Student: The target is a response regulator transcription factor from Tenacibaculum.
Target sequence: MNDSIEAPIKVEEIVFRKENEERYKSLTCKEKEVFELVIKGNSTKQISEMLFIASNTVSTHRKRIKEKLELFSSSDWFKYAIAFEIPVF
Starting nanobody: EVQLQESGGGLVQAGGSLRLSCAASGSISGAFRIGWYRQAPGKQREVVAVIIGPGYTGYVDSVKGRFTISRDNAKNTVYLQMNSLKPEDTAVYYCNVVTDPFEGDNEWGKGTLVTVSS
Every structure here is a computed model, and the better-or-worse labels are derived from those models, not from any measurement. With residues numbered straight along each chain, the first candidate carries T57G in CDR2 plus T99L and G104M in CDR3. How does it rank?

Tutor: It ranks level with the start, so the starting design remains the running best. T57 has no steady contact with the target, while G57 forms a backbone-to-backbone hydrogen bond with target I5, and the binder's Y59 now rests on I5 too. L99 only grazes S74, as T99 does. At 104 the faint contact moves from R62 to S43. These are probably edge contacts, too minor to shift the ranking.

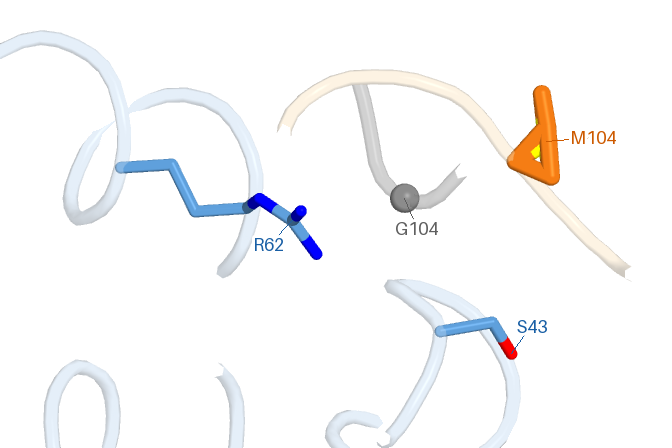
G104M, with the old side chain in gray, the new one in orange and target residues S43 and R62 in blue. Throughout, dashed lines are the polar contacts of just the one model drawn; only those that persist from model to model count as bonds in the text.

Student: Next come two neighbors in CDR1, F32Y and R33F. What do they do?

Tutor: This candidate ranks worse and is dropped. In the running best, F32 sits against target I39, W77 and F78. R33's side chain hydrogen-bonds to the backbone of I39, K40 and V88 and lies along K40 and G41. With both substitutions, the model no longer settles on a docking arrangement, so there are no new contacts to compare. Phenylalanine cannot replace arginine's hydrogen bonds, which may be part of the problem, but the pair can't be separated here.

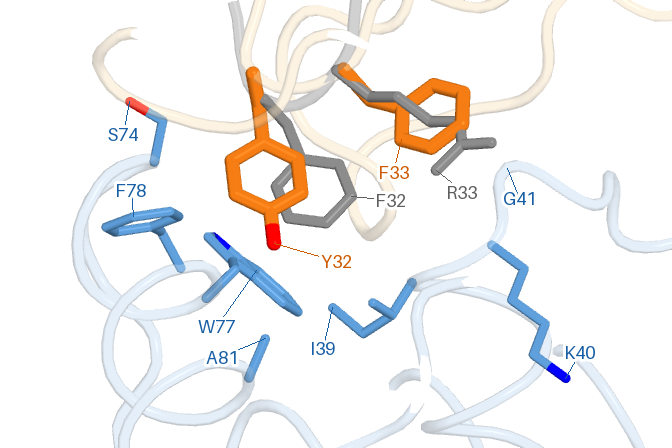
F32Y and R33F, shown near target residues I39, K40, G41, W77 and F78.

Student: What about F32I in CDR1 together with I52V in CDR2?

Tutor: By the score it is neither superior nor inferior, and the running best stays. I32 gives up I39 and F78 but touches S74 and S75 and keeps W77. V52 holds on to F78 and V88, as I52 does, and adds W77. Elsewhere, R33 loses its bond to the K40 backbone, and F102 trades R62 for L71. Both new side chains are still greasy, which probably helps the site tolerate them.

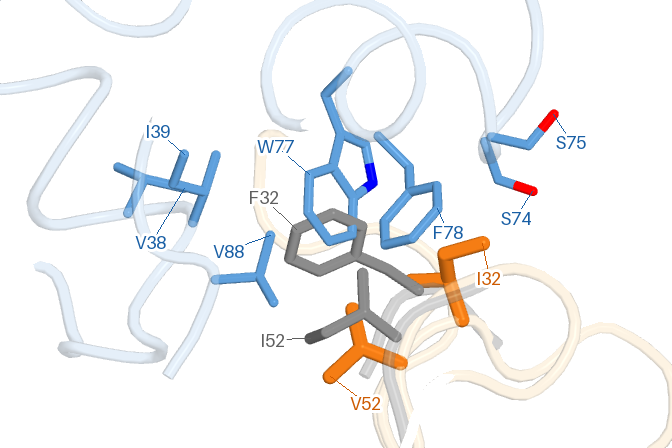
F32I and I52V, shown near target residues S74, S75, W77, F78 and V88.

Student: Now F32P, on its own. Does proline work at that spot?

Tutor: It ranks better and becomes the running best. P32 touches S74 and F78, whereas F32 met I39, W77 and F78. The whole binder shifts in the model, and P54 in CDR2 loses its contact with F78. The contact list gets no richer, so it doesn't explain the gain. Because this is a single substitution, though, the credit belongs to F32P.

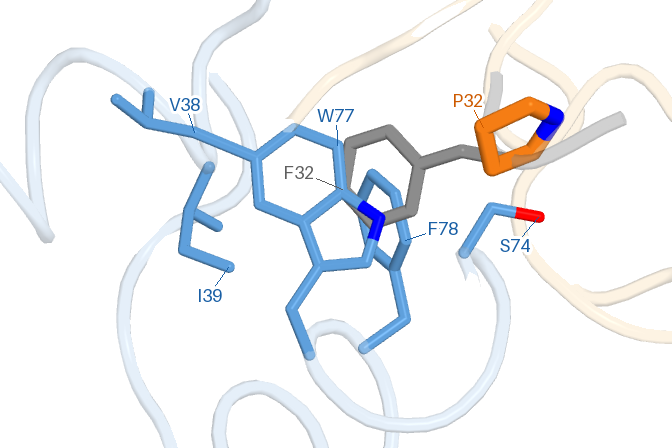
F32P, shown near target residues I39, S74, W77 and F78.

Student: With P32 in place, how does R33I fare alongside F102Y in CDR3?

Tutor: It is far inferior by the score, and P32 with its original neighbors carries on. In the running best, R33 keeps its three bonds to target backbone and also reaches F78, while F102 lies over R62, K63 and K66. With the pair changed, the predicted docking is no longer reliable. Isoleucine has no group to make arginine's hydrogen bonds, a likely cost, but how much F102Y adds is unknown.

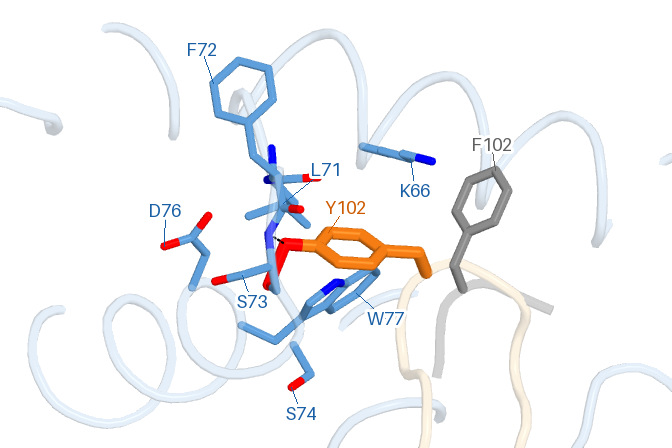
F102Y, shown near target residues K66, L71, S73 and W77.

Student: The next candidate has P32K in CDR1, Y59I in CDR2 and F102Y in CDR3. Any better?

Tutor: No, it ranks far worse and is set aside. Before the change, P32 meets S74 and F78, Y59 only skims F89, and F102 covers R62, K63 and K66. Afterward the model gives no trustworthy placement for any of them. A charged lysine seems a poor match for the greasy face of F78, though three substitutions at once leave the blame unassigned.

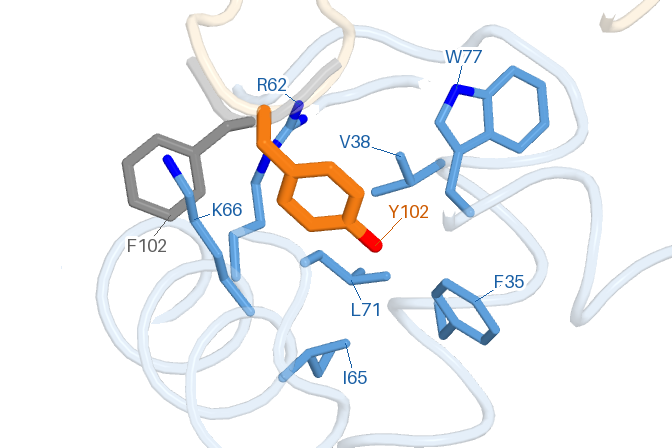
F102Y, shown near target residues V38, R62, K66, L71 and W77.

Student: Two CDR2 tyrosines change next: Y56T and Y59W. What happens?

Tutor: The candidate ranks worse, so both tyrosines stay. Y56 hydrogen-bonds to target E13 and leans on I82. The much smaller T56 loses both and touches I5 instead. W59 does gain a contact with E6, and D61 nearby meets N2. Losing the large aromatic ring at 56 may outweigh those additions, but the two substitutions came together.

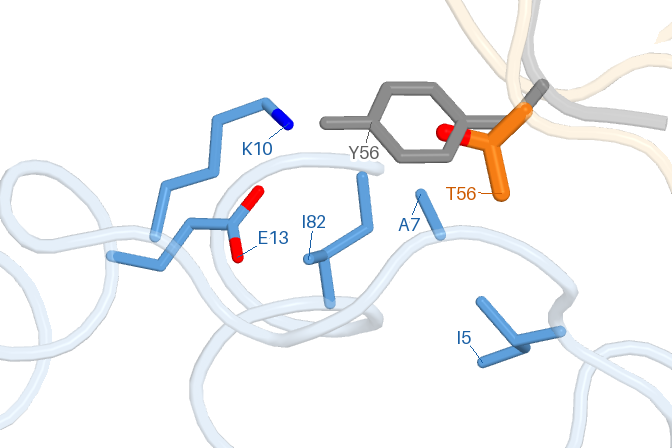
Y56T, shown near target residues I5, E13 and I82.

Student: How about milder swaps, R33K in CDR1 and Y56H in CDR2?

Tutor: Even these are inferior by the score, and the running best is unchanged. H56 keeps both of Y56's partners, E13 and I82. K33 still bonds to the backbone of I39 and V88 and touches F78, but it loses the K40 bond and its contact with K40 and G41. I52 gains I82, while N106 drops its bond to the G41 backbone. The visible losses point toward position 33, though this pair can't prove it.

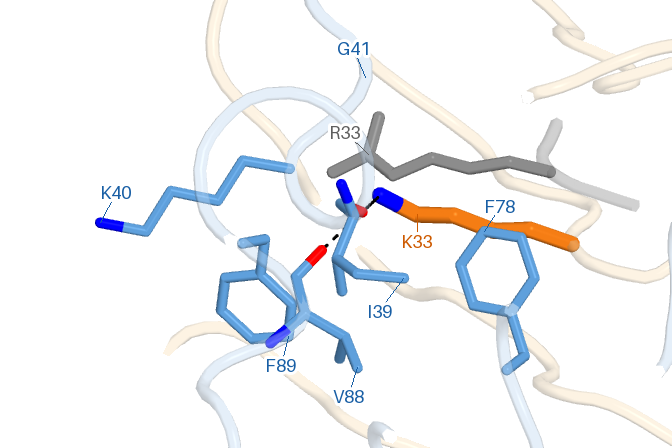
R33K, shown near target residues I39, K40, G41, F78 and V88.

Student: Now three at once: G58N and Y59T in CDR2, with N106V in CDR3. Does that help?

Tutor: It ranks better, and all three carry forward. G58 only brushes F89, while N58 rests firmly against it, and neighboring V60 joins in. T59 makes the same faint contact with F89 as Y59. N106's side chain bonds to the backbone of G41; V106 gives that up and sits against S43. The fuller cover on F89 is a plausible reason, but no single substitution can claim the gain.

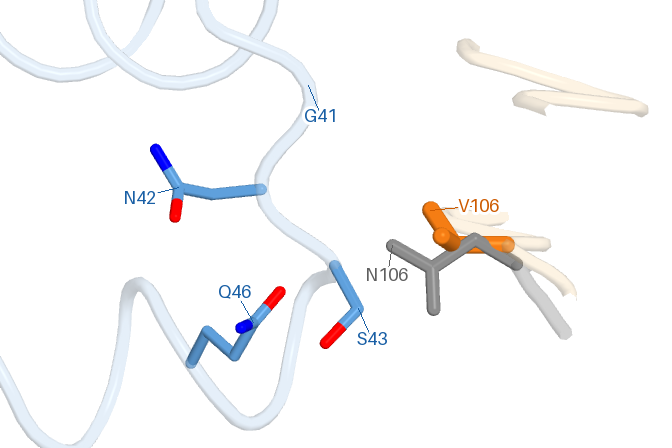
N106V, shown near target residues G41, N42 and S43.

Student: R33K returns, this time alone on the new running best. Is it acceptable now?

Tutor: Far from it: it ranks far worse, so R33 stays. K33 keeps all three hydrogen bonds, to the backbone of I39, K40 and V88, but loses contact with the side of K40, G41 and F78. V60, V98 and V106 also lose F89, G41 and S43 respectively. Lysine has the same charge as arginine, so charge alone evidently isn't enough. Arginine's broader end group probably covers this surface better.

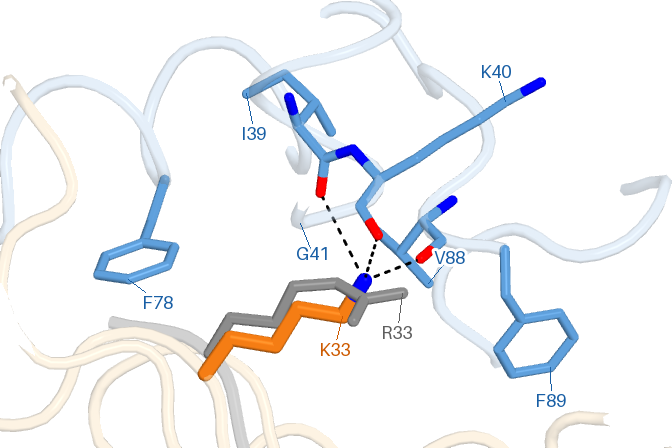
R33K in the later design, shown near target residues I39, K40, G41, F78 and V88.

Student: Then Y56L in CDR2 with T99G in CDR3?

Tutor: That pair is far inferior by the score, and neither is kept. L56 has no steady partner, so both E13 and I82 are lost. G99 gains a backbone hydrogen bond to W77, and the binder moves: P32 and R33 now touch W77 and D100 meets S74, while R33 leaves F78, V60 leaves F89 and V98 leaves G41. Leucine is greasy but lacks tyrosine's ring and hydroxyl, which may matter here. T99G could share the blame.

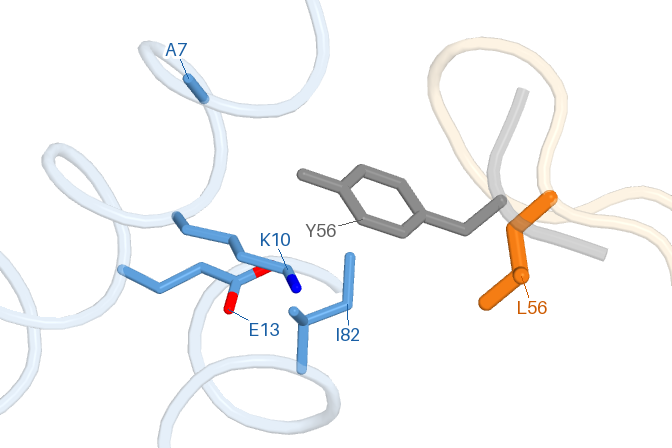
Y56L, shown near target residues E13 and I82.

Student: What of P101T with F102Y, side by side in CDR3?

Tutor: It ranks worse, despite a busier contact list, and the running best holds. T101 keeps the backbone bond to R62 and the contacts with S74, W77 and F78, then adds V38 and new hydrogen bonds to S74 and W77. Y102, however, loses F102's backbone bond to R62 and its contact with W77, keeping K66 and adding K63. Perhaps the lost aromatic contact with W77 costs more than the new bonds return. Extra contacts are no guarantee of a better rank.

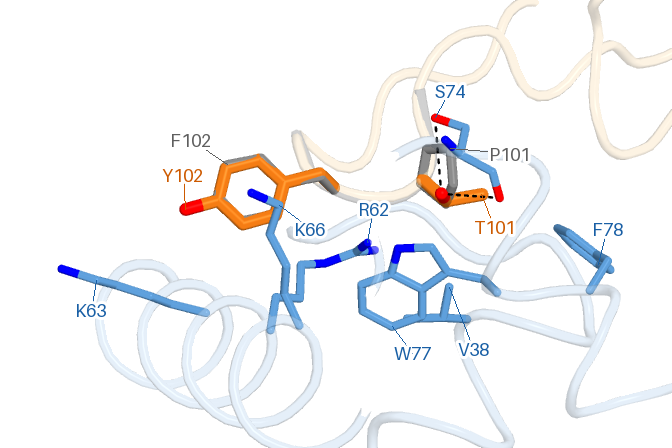
P101T and F102Y, shown near target residues R62, K66, S74, W77 and F78.

Student: I52L is a single change in CDR2, one greasy side chain for another. Does it matter?

Tutor: It does: the candidate ranks worse, and I52 stays. I52 touches F78, I82 and V88, but L52 keeps only V88. Y56 also loses its bond to E13, though F102 picks up L71. Leucine is the same size as isoleucine but branches differently, so shape is the likely issue.

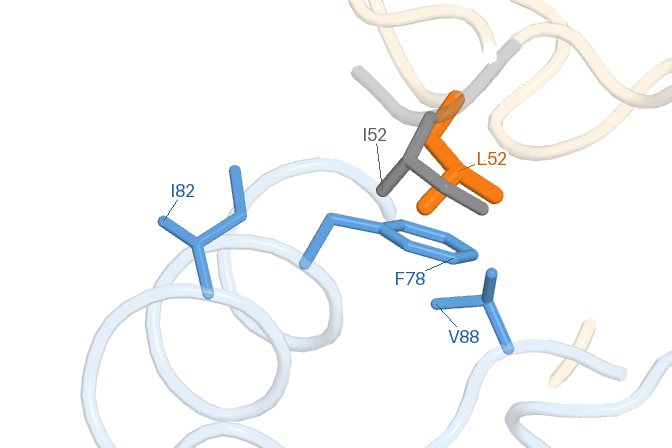
I52L, shown near target residues F78, I82 and V88.

Student: Next, N58S in CDR2 and V98Q in CDR3?

Tutor: The running best survives again, as this one is inferior by the score. S58 still rests on F89, as N58 does. V98 sits against G41, whereas Q98 makes only faint contact with V38 and G41. F102 gains L71. The weakened spot at 98 is the clearest loss, and polar glutamine may suit it less than valine, but N58S is not cleared.

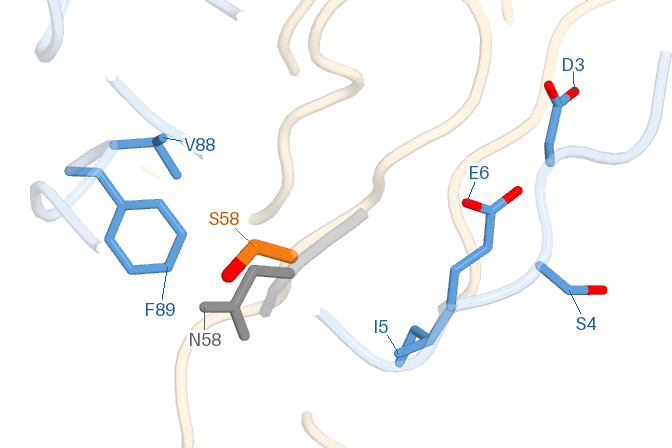
N58S, shown near target residues E6, V88 and F89.

Student: Back to CDR1, with P32S and R33V together?

Tutor: This ranks far worse, so P32 and R33 both remain. P32's contacts with S74 and F78 and R33's whole network can't be traced afterward, because the model finds no dependable docking. Valine, like isoleucine before it, can't form arginine's side-chain hydrogen bonds, a probable factor. The share due to P32S stays open.

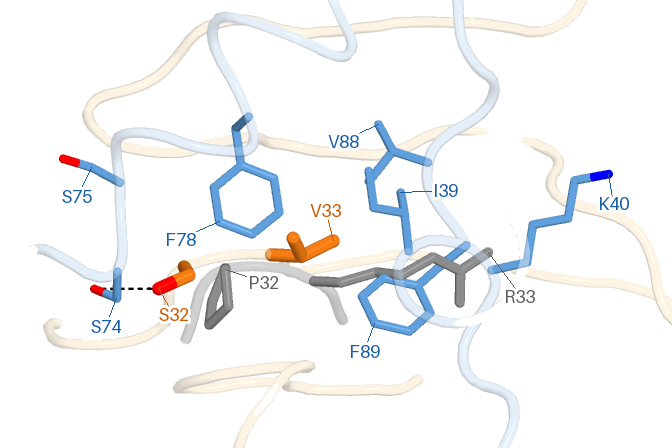
P32S and R33V, shown near target residues I39, K40, S74, F78 and V88.

Student: And N58T in CDR2 with D100H in CDR3?

Tutor: The result is far inferior by the score, and it goes no further. T58 still covers F89. D100 lightly touches R62 and S74, while H100 touches only R62, just as lightly. V98 loses G41 and F102 gains L71. Swapping an acidic side chain for histidine beside the positive R62 may hurt, but the contact changes look small for so large a drop.

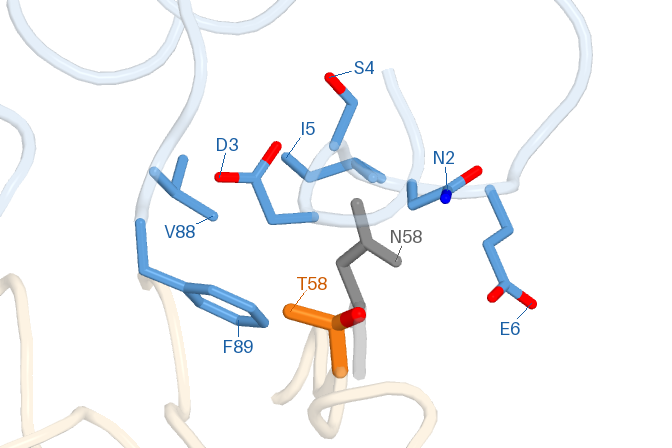
N58T, shown near target residues E6, V88 and F89.

Student: I34A in CDR1 and G55D in CDR2 are next. Do they touch the target at all?

Tutor: They don't, yet the candidate ranks better and becomes the running best. Neither position has a steady target contact before or after. The one listed change is a loss, Y56's hydrogen bond to E13. The contacts therefore don't explain the gain, and it can't be divided between the two.

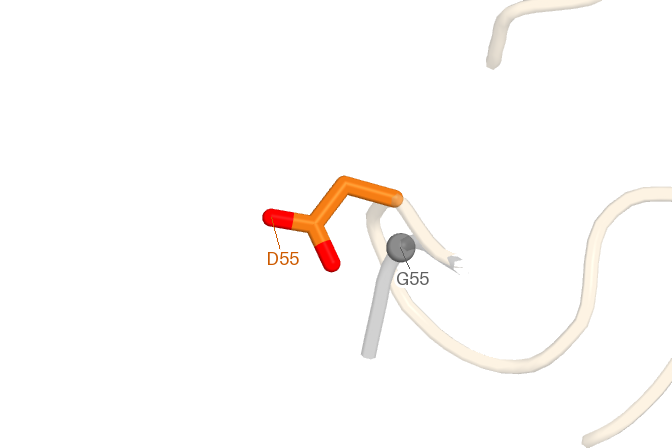
G55D, with no target residue close enough to be drawn.

Student: Then G30N in CDR1 with D105K in CDR3?

Tutor: This pair is superior by the score, and both are carried forward. N30 merely skims S74, as G30 does, and position 105 stays clear of the target throughout. P101 loses its touch on F78. Again, the contacts offer no reason, and the substitutions remain untested apart.

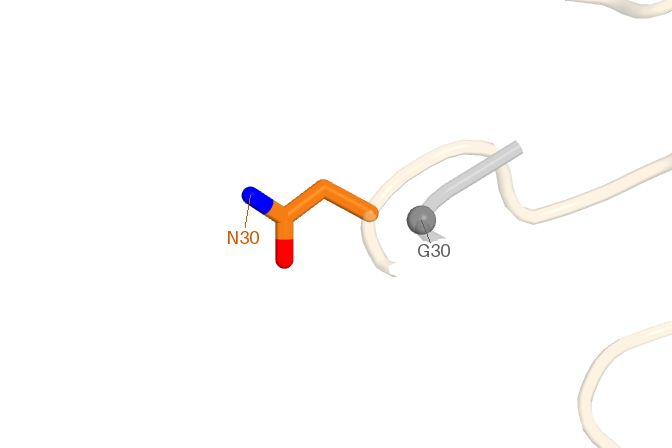
G30N, with no target residue close enough to be drawn.

Student: Which design is the overall best, then?

Tutor: The last running best, with N30, P32, A34, D55, N58, T59, K105 and V106 in place of the original residues. It ranks far better than the start.
Final nanobody: EVQLQESGGGLVQAGGSLRLSCAASGSISNAPRAGWYRQAPGKQREVVAVIIGPDYTNTVDSVKGRFTISRDNAKNTVYLQMNSLKPEDTAVYYCNVVTDPFEGKVEWGKGTLVTVSS

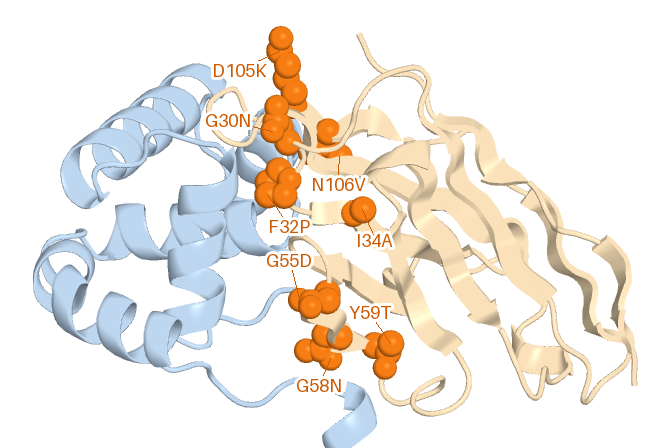
The whole final complex, with the target in pale blue, the binder in pale orange and the side chains that differ from the start as orange spheres.

Student: So what does this target want from a binder?

Tutor: The predictions favor arginine at 33 above all. Its side chain bonds to the backbone of I39, K40 and V88 while lying over K40, G41 and F78. Lysine alone ranks far worse there, and the greasy replacements all fail in company.

Around it, the target's exposed greasy residues call for snug, mostly nonpolar partners. Proline at 32 meets S74 and F78. Isoleucine at 52 meets F78 and V88; leucine is worse there, while valine ranks level in a pair. V47, V50 and N58 gather around F89. Serine and threonine at 58 keep that contact yet rank lower, each with a partner substitution that may be responsible.

Keep tyrosine at 56 against I82. Threonine, histidine and leucine all rank lower there, though never tested alone. Its bond to E13 seems dispensable, since the final design lacks it.

In CDR3, P101 offers a backbone bond to R62, and F102 covers K66, L71, S73 and W77. Tyrosine at 102 appears only in losing combinations, so avoiding it is sensible but unproven. Valines at 98 and 106 suit the patch by G41 and S43.

Finally, don't judge by contacts alone. Added hydrogen bonds can accompany a worse rank, and substitutions far from the target can accompany a better one.